# Fitting a helical minibinder to single-stranded DNA-binding protein

How does a bundle of helices hold on to a surface that is part oily and part charged? On this target, a single-stranded DNA-binding protein, nonpolar side chains lie among glutamines, arginines and lysines. Covering nonpolar groups is generally favorable, but polar groups that lose their water need new partners.

Target sequence: MNQVTLVGRLVREIQLQEVGESKSVVNNTIAVQRIFKTEQQQQADFIPLVAWGKVAKLLDLYCEKGDLIGINGKMQSRSYINSENITIFVVEMRVEEIQFLQNKRTEETIAIVEP

Starting minibinder: SMIDELIRLAKRIAASKDPKEKRRLAREMYSLLDDFYPTASEKEIDRFNEELDKVENGNKVMDFVIEVGNQ

This is the structural model for those sequences.
Amino acid sequence: MNQVTLVGRLVREIQLQEVGESKSVVNNTIAVQRIFKTEQQQQADFIPLVAWGKVAKLLDLYCEKGDLIGINGKMQSRSYINSENITIFVVEMRVEEIQFLQNKRTEETIAIVEP
Amino acid sequence: SMIDELIRLAKRIAASKDPKEKRRLAREMYSLLDDFYPTASEKEIDRFNEELDKVENGNKVMDFVIEVGNQ
């Protein structure tokens, strides 16, 4: 069983990218606050996320960096070779569901539409 | 302020040509981000992001900082 639920803030600019002919993808990072402080005083976890297709399009349409969101999905691992020719291992969340909790686009739209 | 220190570190990372220095600065910046994001107001996060957008390669610096800090 592999299911994760996170609430946090988007850290990076939302960039919808096309892969191949018809795949949309968004890669980002979610900053998740820890409930209890440790002696190391680490306060947050910065968790890589990926969204594909419809979910990616929803992020691009409704979210900006800094927004507070809730997400459900699965943790997945992958690797790539960076520009220094070093293999980098990444554990990331593949986002399956998204809830918009505090986002500037909705707030700005409401303010602009007022009579 | 914390935002000023974050931006100063981001600029130093962007300008550095020494890989050891870049990673040391990245760990320092990661530690500040770890304190900043949970305590910052929406307004402070917006200001940080606006200032970071002014840094040459600021988005790449953020990617590097998170990558290094998560290792």

The 71-residue binder meets the target with helices 2, 3 and 4, and each trial alters the best design so far. All structures and binding changes here are computed, not measured in the lab.

## Trial 1: Tyr30 to Trp and Asp63 to Glu

Problem: The binder's Tyr30, on helix 2, rests against target Phe46, while Asp63, on helix 4, forms a salt bridge with target Arg12. What is the predicted effect on binding of enlarging them to Trp and Glu?

Solution: Negative. The variant cannot be placed reliably on the target. Either larger side chain might fit poorly, but their effects cannot be separated.

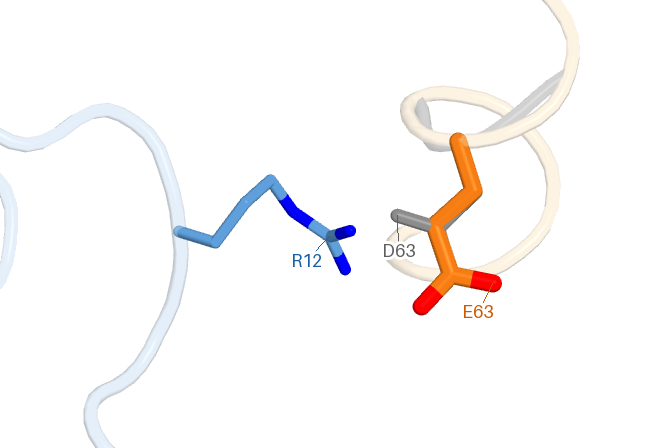
Asp63 to Glu, laid onto the earlier design's pose, with the old side chain gray, the new one orange and target Arg12 blue. Only one of the repeated predictions is pictured each time, with dashes for its possible hydrogen bonds; a bond that most other predictions lack is treated as absent in the text.

## Trial 2: Asp35 to Thr and Glu67 to Met

Problem: Binder Asp35, on helix 2, grazes target Gln43, and Glu67, on helix 4, grazes target Tyr80. Would Thr and Met leave the target more firmly bound?

Solution: No, just as firmly, by prediction. Thr35 brushes target Gln42 and Met67 finds no lasting partner, suggesting that both are peripheral. Neither is kept.

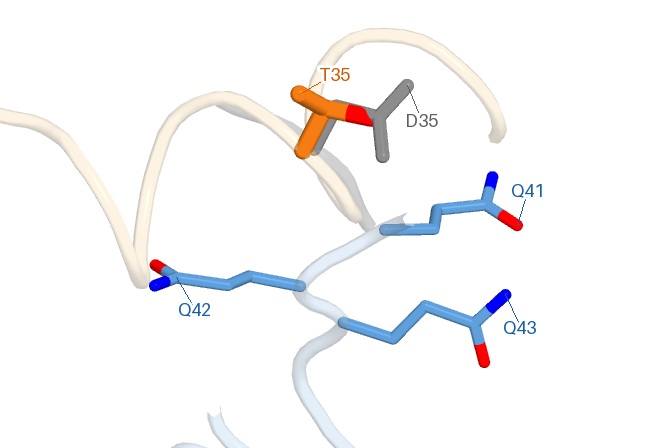
Asp35 to Thr, with target Gln41, Gln42 and Gln43.

## Trial 3: Asn49 to Asp

Problem: Asn49, on the binder's helix 3, lies against target Lys65. Does an Asp variant outperform the best design so far at binding?

Solution: No, it is predicted to underperform, and its pose is uncertain. An acid near lysine looks attractive, but stripping water from a carboxylate may cost more than the pairing repays.

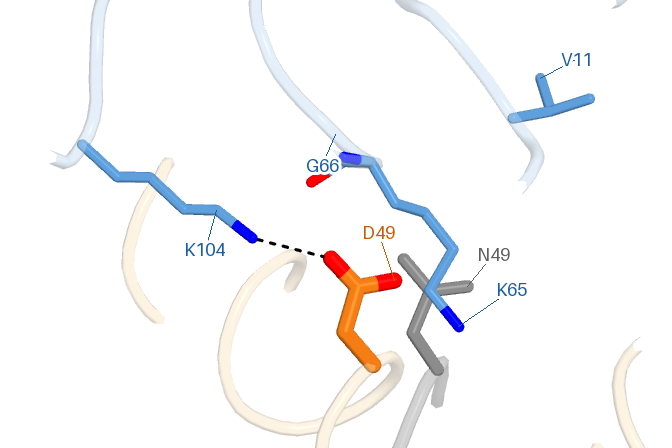
Asn49 to Asp, with target Val11, Lys65, Gly66 and Lys104.

## Trial 4: Asp63 to Ile

Problem: Assume Ile replaces binder Asp63, the salt-bridge partner of target Arg12. Is binding predicted to drop?

Solution: Yes, it is predicted to drop, and no dependable pose emerges. Ile cannot pair with arginine's charge, which is the likely cost.

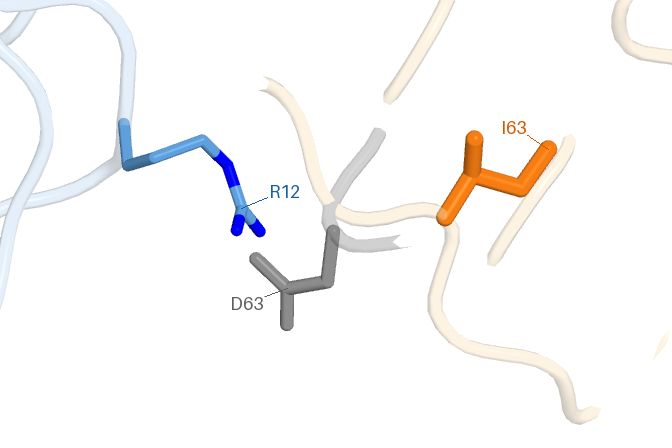
Asp63 to Ile, laid onto the earlier design's pose, with target Arg12.

## Trial 5: Glu67 to Gln

Problem: Binder Glu67 only just reaches target Tyr80. What is the predicted effect on binding of swapping it for uncharged Gln?

Solution: Neutral. Gln67 skims target Tyr80 and Ile88, so the charge seems to matter little. Glu67 stays.

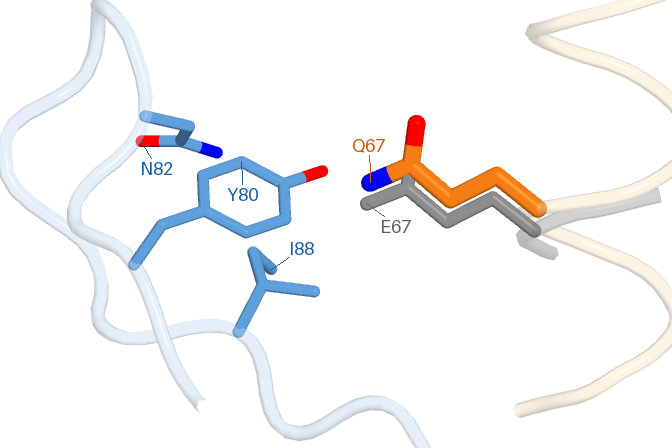
Glu67 to Gln, with target Tyr80, Asn82 and Ile88.

## Trial 6: Asp35 to Arg

Problem: Binder Asp35 makes only glancing contact with target Gln43. I'm curious: does reversing its charge with Arg hold the target more firmly?

Solution: Yes, more firmly in the prediction, and Arg35 is carried forward. It has no steady contact with the target, so the contacts do not explain the gain.

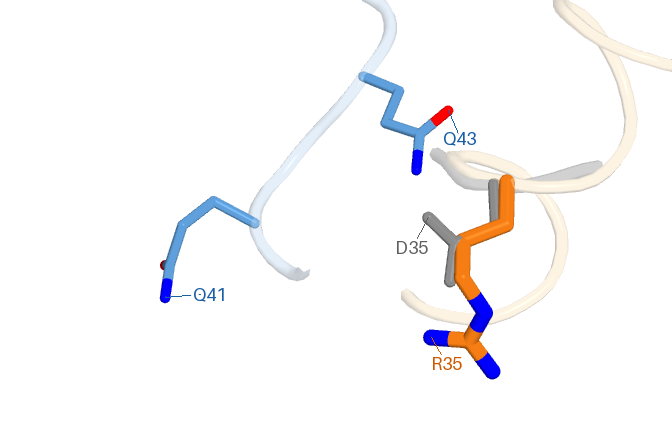
Asp35 to Arg, with target Gln41 and Gln43.

## Trial 7: Tyr30 to Leu and Glu42 to His

Problem: Binder Tyr30 leans on target Phe46, and Glu42, on helix 3, touches and hydrogen-bonds to target Gln102. Does a variant with Leu and His outperform the best design so far?

Solution: No, its predicted binding is far worse, with no trustworthy pose. Losing the aromatic ring, the acidic hydrogen-bond acceptor or both could be responsible.

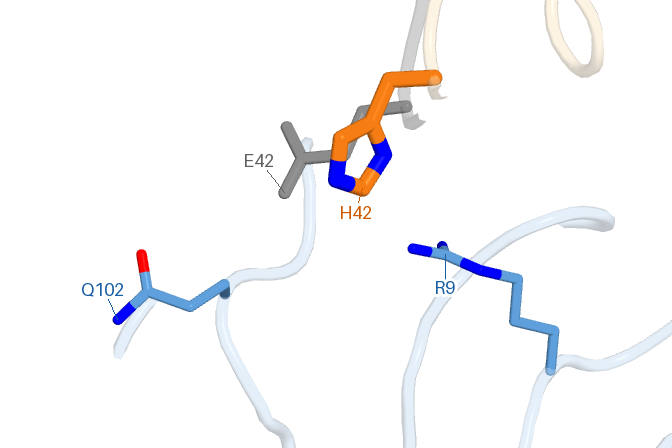
Glu42 to His, with target Arg9 and Gln102.

## Trial 8: Tyr37 to Ala

Problem: Tyr37, on the binder's helix 2, nestles against target Arg9, Val11, Ala31 and Phe46. Suppose it is trimmed to Ala. Is binding predicted to fall?

Solution: Yes, it is predicted to fall sharply, and the binder's placement becomes uncertain. A methyl group probably cannot cover the largely nonpolar patch that the ring spans.

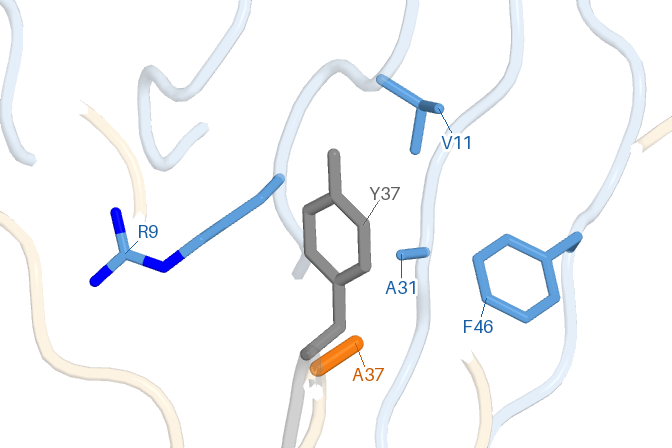
Tyr37 to Ala, laid onto the earlier design's pose, with target Arg9, Val11, Ala31 and Phe46.

## Trial 9: Asp34 to Gln

Problem: Binder Asp34, on helix 2, sits against target Gln43 and hydrogen-bonds to the backbone of target Ala44. What is the predicted effect of Gln on binding?

Solution: Positive, and strongly so. Gln34 keeps those contacts, reaches target Phe46 and adds a backbone-to-backbone hydrogen bond with Ala44. Binder Ile66 also gains contact with target Val11. A longer, neutral amide plausibly suits this spot because it can both donate and accept hydrogen bonds without burying a charge beside the ring. Gln34 is kept.

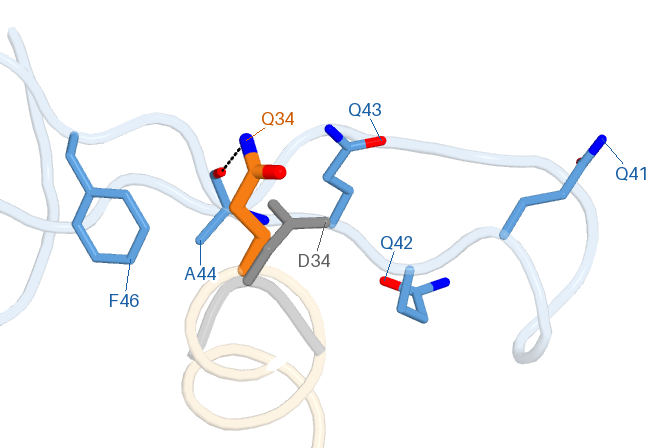
Asp34 to Gln, with target Gln41, Gln42, Gln43, Ala44 and Phe46.

## Trial 10: Ile45 to Gln

Problem: Ile45, on the binder's helix 3, presses against target Arg9. Would Gln here leave the target bound more firmly?

Solution: No, far less firmly, according to the prediction. Gln45 hardly meets target Arg9 and Gly66, and binder Ile66 loses its contact with target Phe46. The branched, nonpolar Ile may help seat the helices, which would account for effects elsewhere.

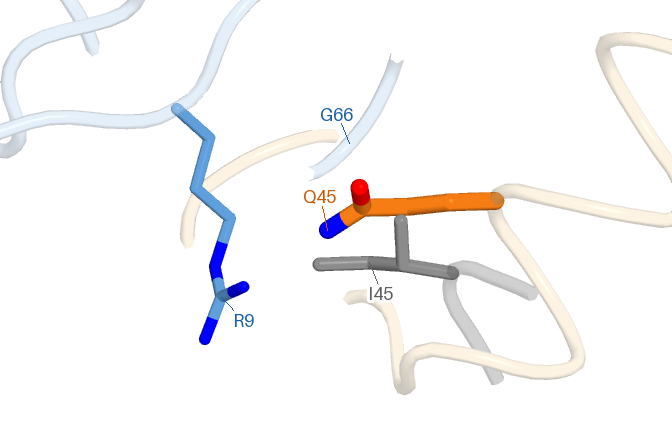
Ile45 to Gln, with target Arg9 and Gly66.

## Trial 11: Gln34 to Asn and Glu42 to Pro

Problem: Binder Gln34 engages target Gln43, Ala44 and Phe46, while binder Glu42 hydrogen-bonds to target Gln102. Does a variant with Asn and Pro outperform the best design so far?

Solution: No, it is predicted to underperform by a wide margin. Asn34 retains Phe46 and the backbone-to-backbone bond, but loses Gln43 and the side-chain bond to Ala44. Pro42 touches Gln102 without a hydrogen bond, and binder Ile66 slips off target Val11. Asn may be too short, or Pro a poor replacement for the acid; this trial cannot tell which.

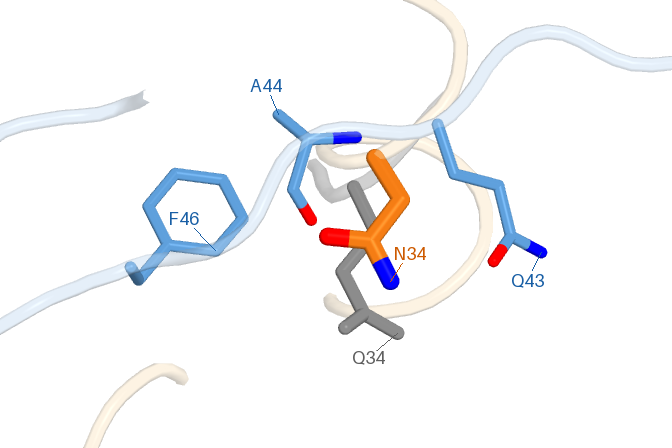
Gln34 to Asn, with target Gln43, Ala44 and Phe46.

## Trial 12: Pro38 to Gly and Ile66 to Met

Problem: Binder Pro38, on helix 2, contacts target Gln33, Gln42, Gln43 and Ala44. Ile66, on helix 4, covers target Val11, Thr29 and Phe46. Assume they become Gly and Met. Is binding predicted to drop?

Solution: No, it is predicted to rise, and both substitutions are kept. Gly38 only brushes proline's former neighbors, while Met66 keeps isoleucine's partners and adds target Arg12. Binder Tyr37 gains a backbone hydrogen bond to target Gln33, and binder Asp63 settles against Arg12. In exchange, binder Ile45 loses its packing with target Arg9, and binder Asn70 its hydrogen bond to the backbone of target Phe46. Gly may let helix 2 resettle, and flexible Met may reach farther, but neither can be credited alone.

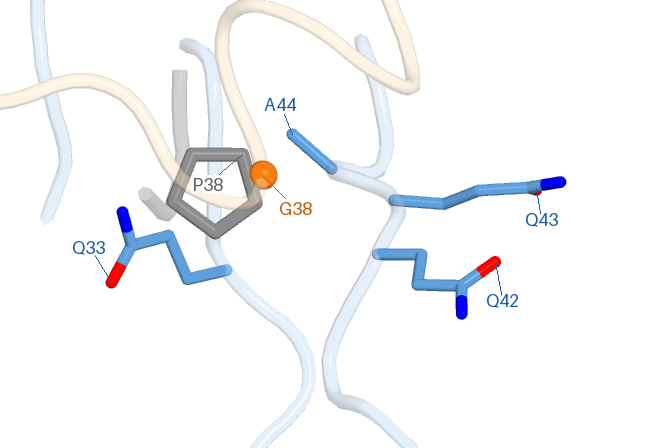
Pro38 to Gly, with target Gln33, Gln42, Gln43 and Ala44.

## Trial 13: Met66 to Arg

Problem: Binder Met66 lies across target Val11, Arg12, Thr29 and Phe46. What is the predicted effect on binding of replacing it with Arg?

Solution: Strongly negative, with no reliable pose. Arg would probably push a positive charge onto a mostly nonpolar surface, next to the like charge of target Arg12.

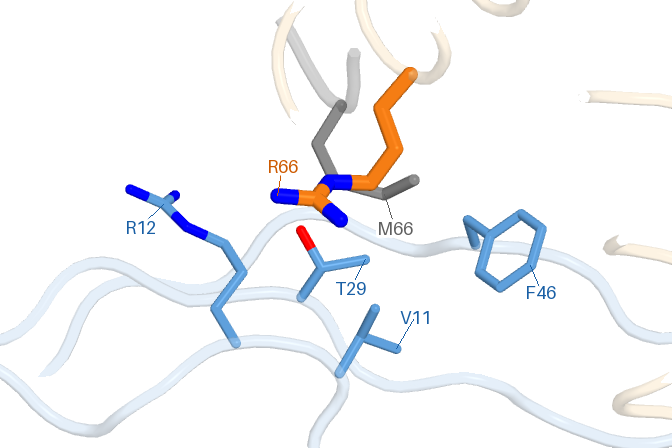
Met66 to Arg, with target Val11, Arg12, Thr29 and Phe46.

## Trial 14: Tyr37 to Phe

Problem: Binder Tyr37 now rests on target Val11, Ala31 and Phe46, with its backbone hydrogen-bonded to target Gln33. Does Phe, which lacks the hydroxyl, hold the target more firmly?

Solution: No, about as firmly, as modelled. Phe37 keeps these contacts except Val11, and a salt bridge appears between binder Arg23 and target Glu84. Together with the Ala result, this suggests that the ring matters more than the hydroxyl. Tyr37 stays.

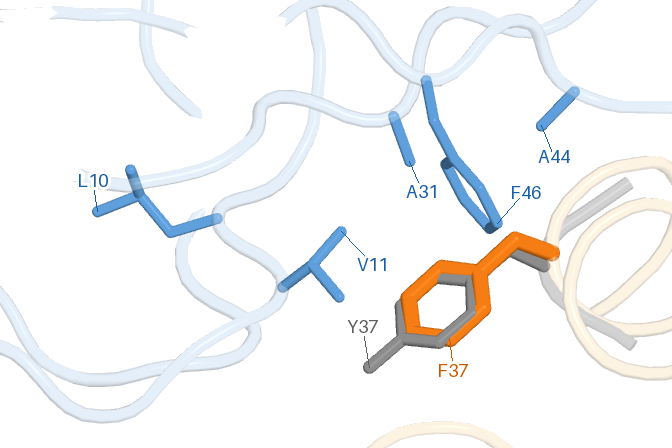
Tyr37 to Phe, with target Leu10, Val11, Ala31, Ala44 and Phe46.

## Trial 15: Thr39 to Ser

Problem: Thr39, on the binder's helix 2, touches target Gln42. Does the Ser variant outperform the best design so far at binding?

Solution: No, they are predicted to perform alike. Ser39 still meets Gln42, so threonine's methyl group appears dispensable. The substitution is not carried forward.

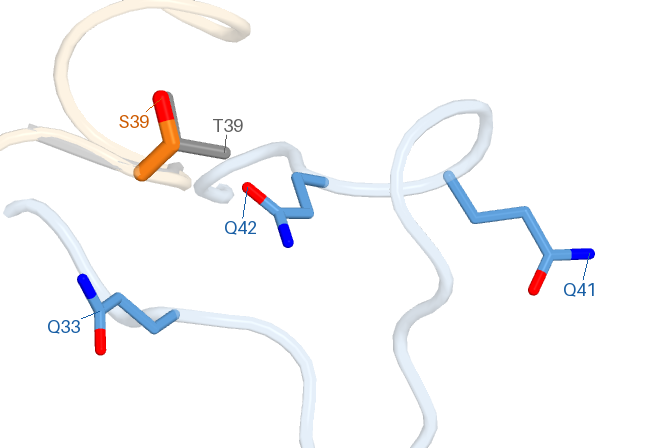
Thr39 to Ser, with target Gln33, Gln41 and Gln42.

## Trial 16: Gln71 to Ser

Problem: Gln71, in the binder's C-terminal loop, lies against target Ile88. Suppose it shrinks to Ser. Is binding predicted to drop?

Solution: No, it is predicted to stay level. Ser71 scarcely reaches Ile88, suggesting that this contact contributes little. Gln71 remains.

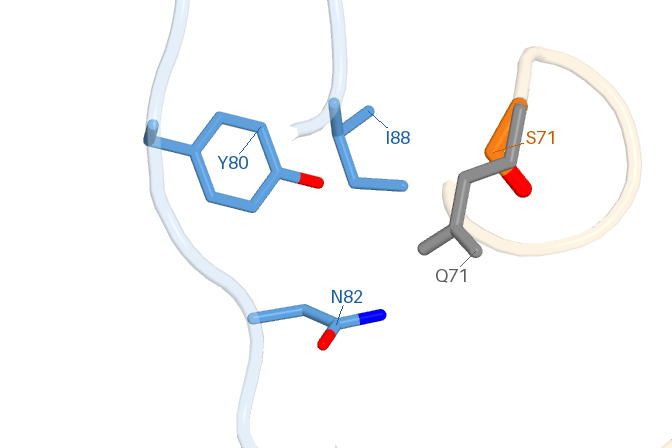
Gln71 to Ser, with target Tyr80, Asn82 and Ile88.

## What this target wants from a binder

The best design overall combines Asp34 to Gln, Asp35 to Arg, Pro38 to Gly and Ile66 to Met, and its predicted binding is far better than the starting design's.

Its sequence: SMIDELIRLAKRIAASKDPKEKRRLAREMYSLLQRFYGTASEKEIDRFNEELDKVENGNKVMDFVMEVGNQ

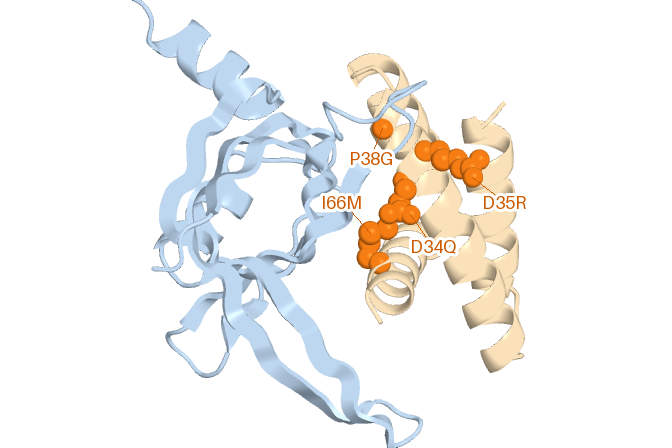
The whole final complex, with the target pale blue, the binder pale orange and side chains that differ from the start as orange spheres.

The predictions favor covering the target's nonpolar patch of Val11, Ala31 and Phe46 with an aromatic ring at binder position 37 and a nonpolar side chain at 66, where Met does best when paired with Gly38. Beside that patch, they favor Gln at binder position 34, which reaches both target Phe46 and the backbone of target Ala44.

Around this center, the preferred binder residues are Asp63 opposite target Arg12, neutral Asn49 against target Lys65, and nonpolar Ile45. Binder Arg35 helps for reasons the contacts leave open. Keeping Tyr30 and Glu42 looks prudent, although they are only tested in paired substitutions, while binder positions 39, 67 and 71 tolerate the changes tried.

By these predictions, a binder should avoid losing the ring at 37, carrying Asp at 34 or 49, placing Gln at 45 or Arg at 66, and leaving target Arg12 without an acidic partner.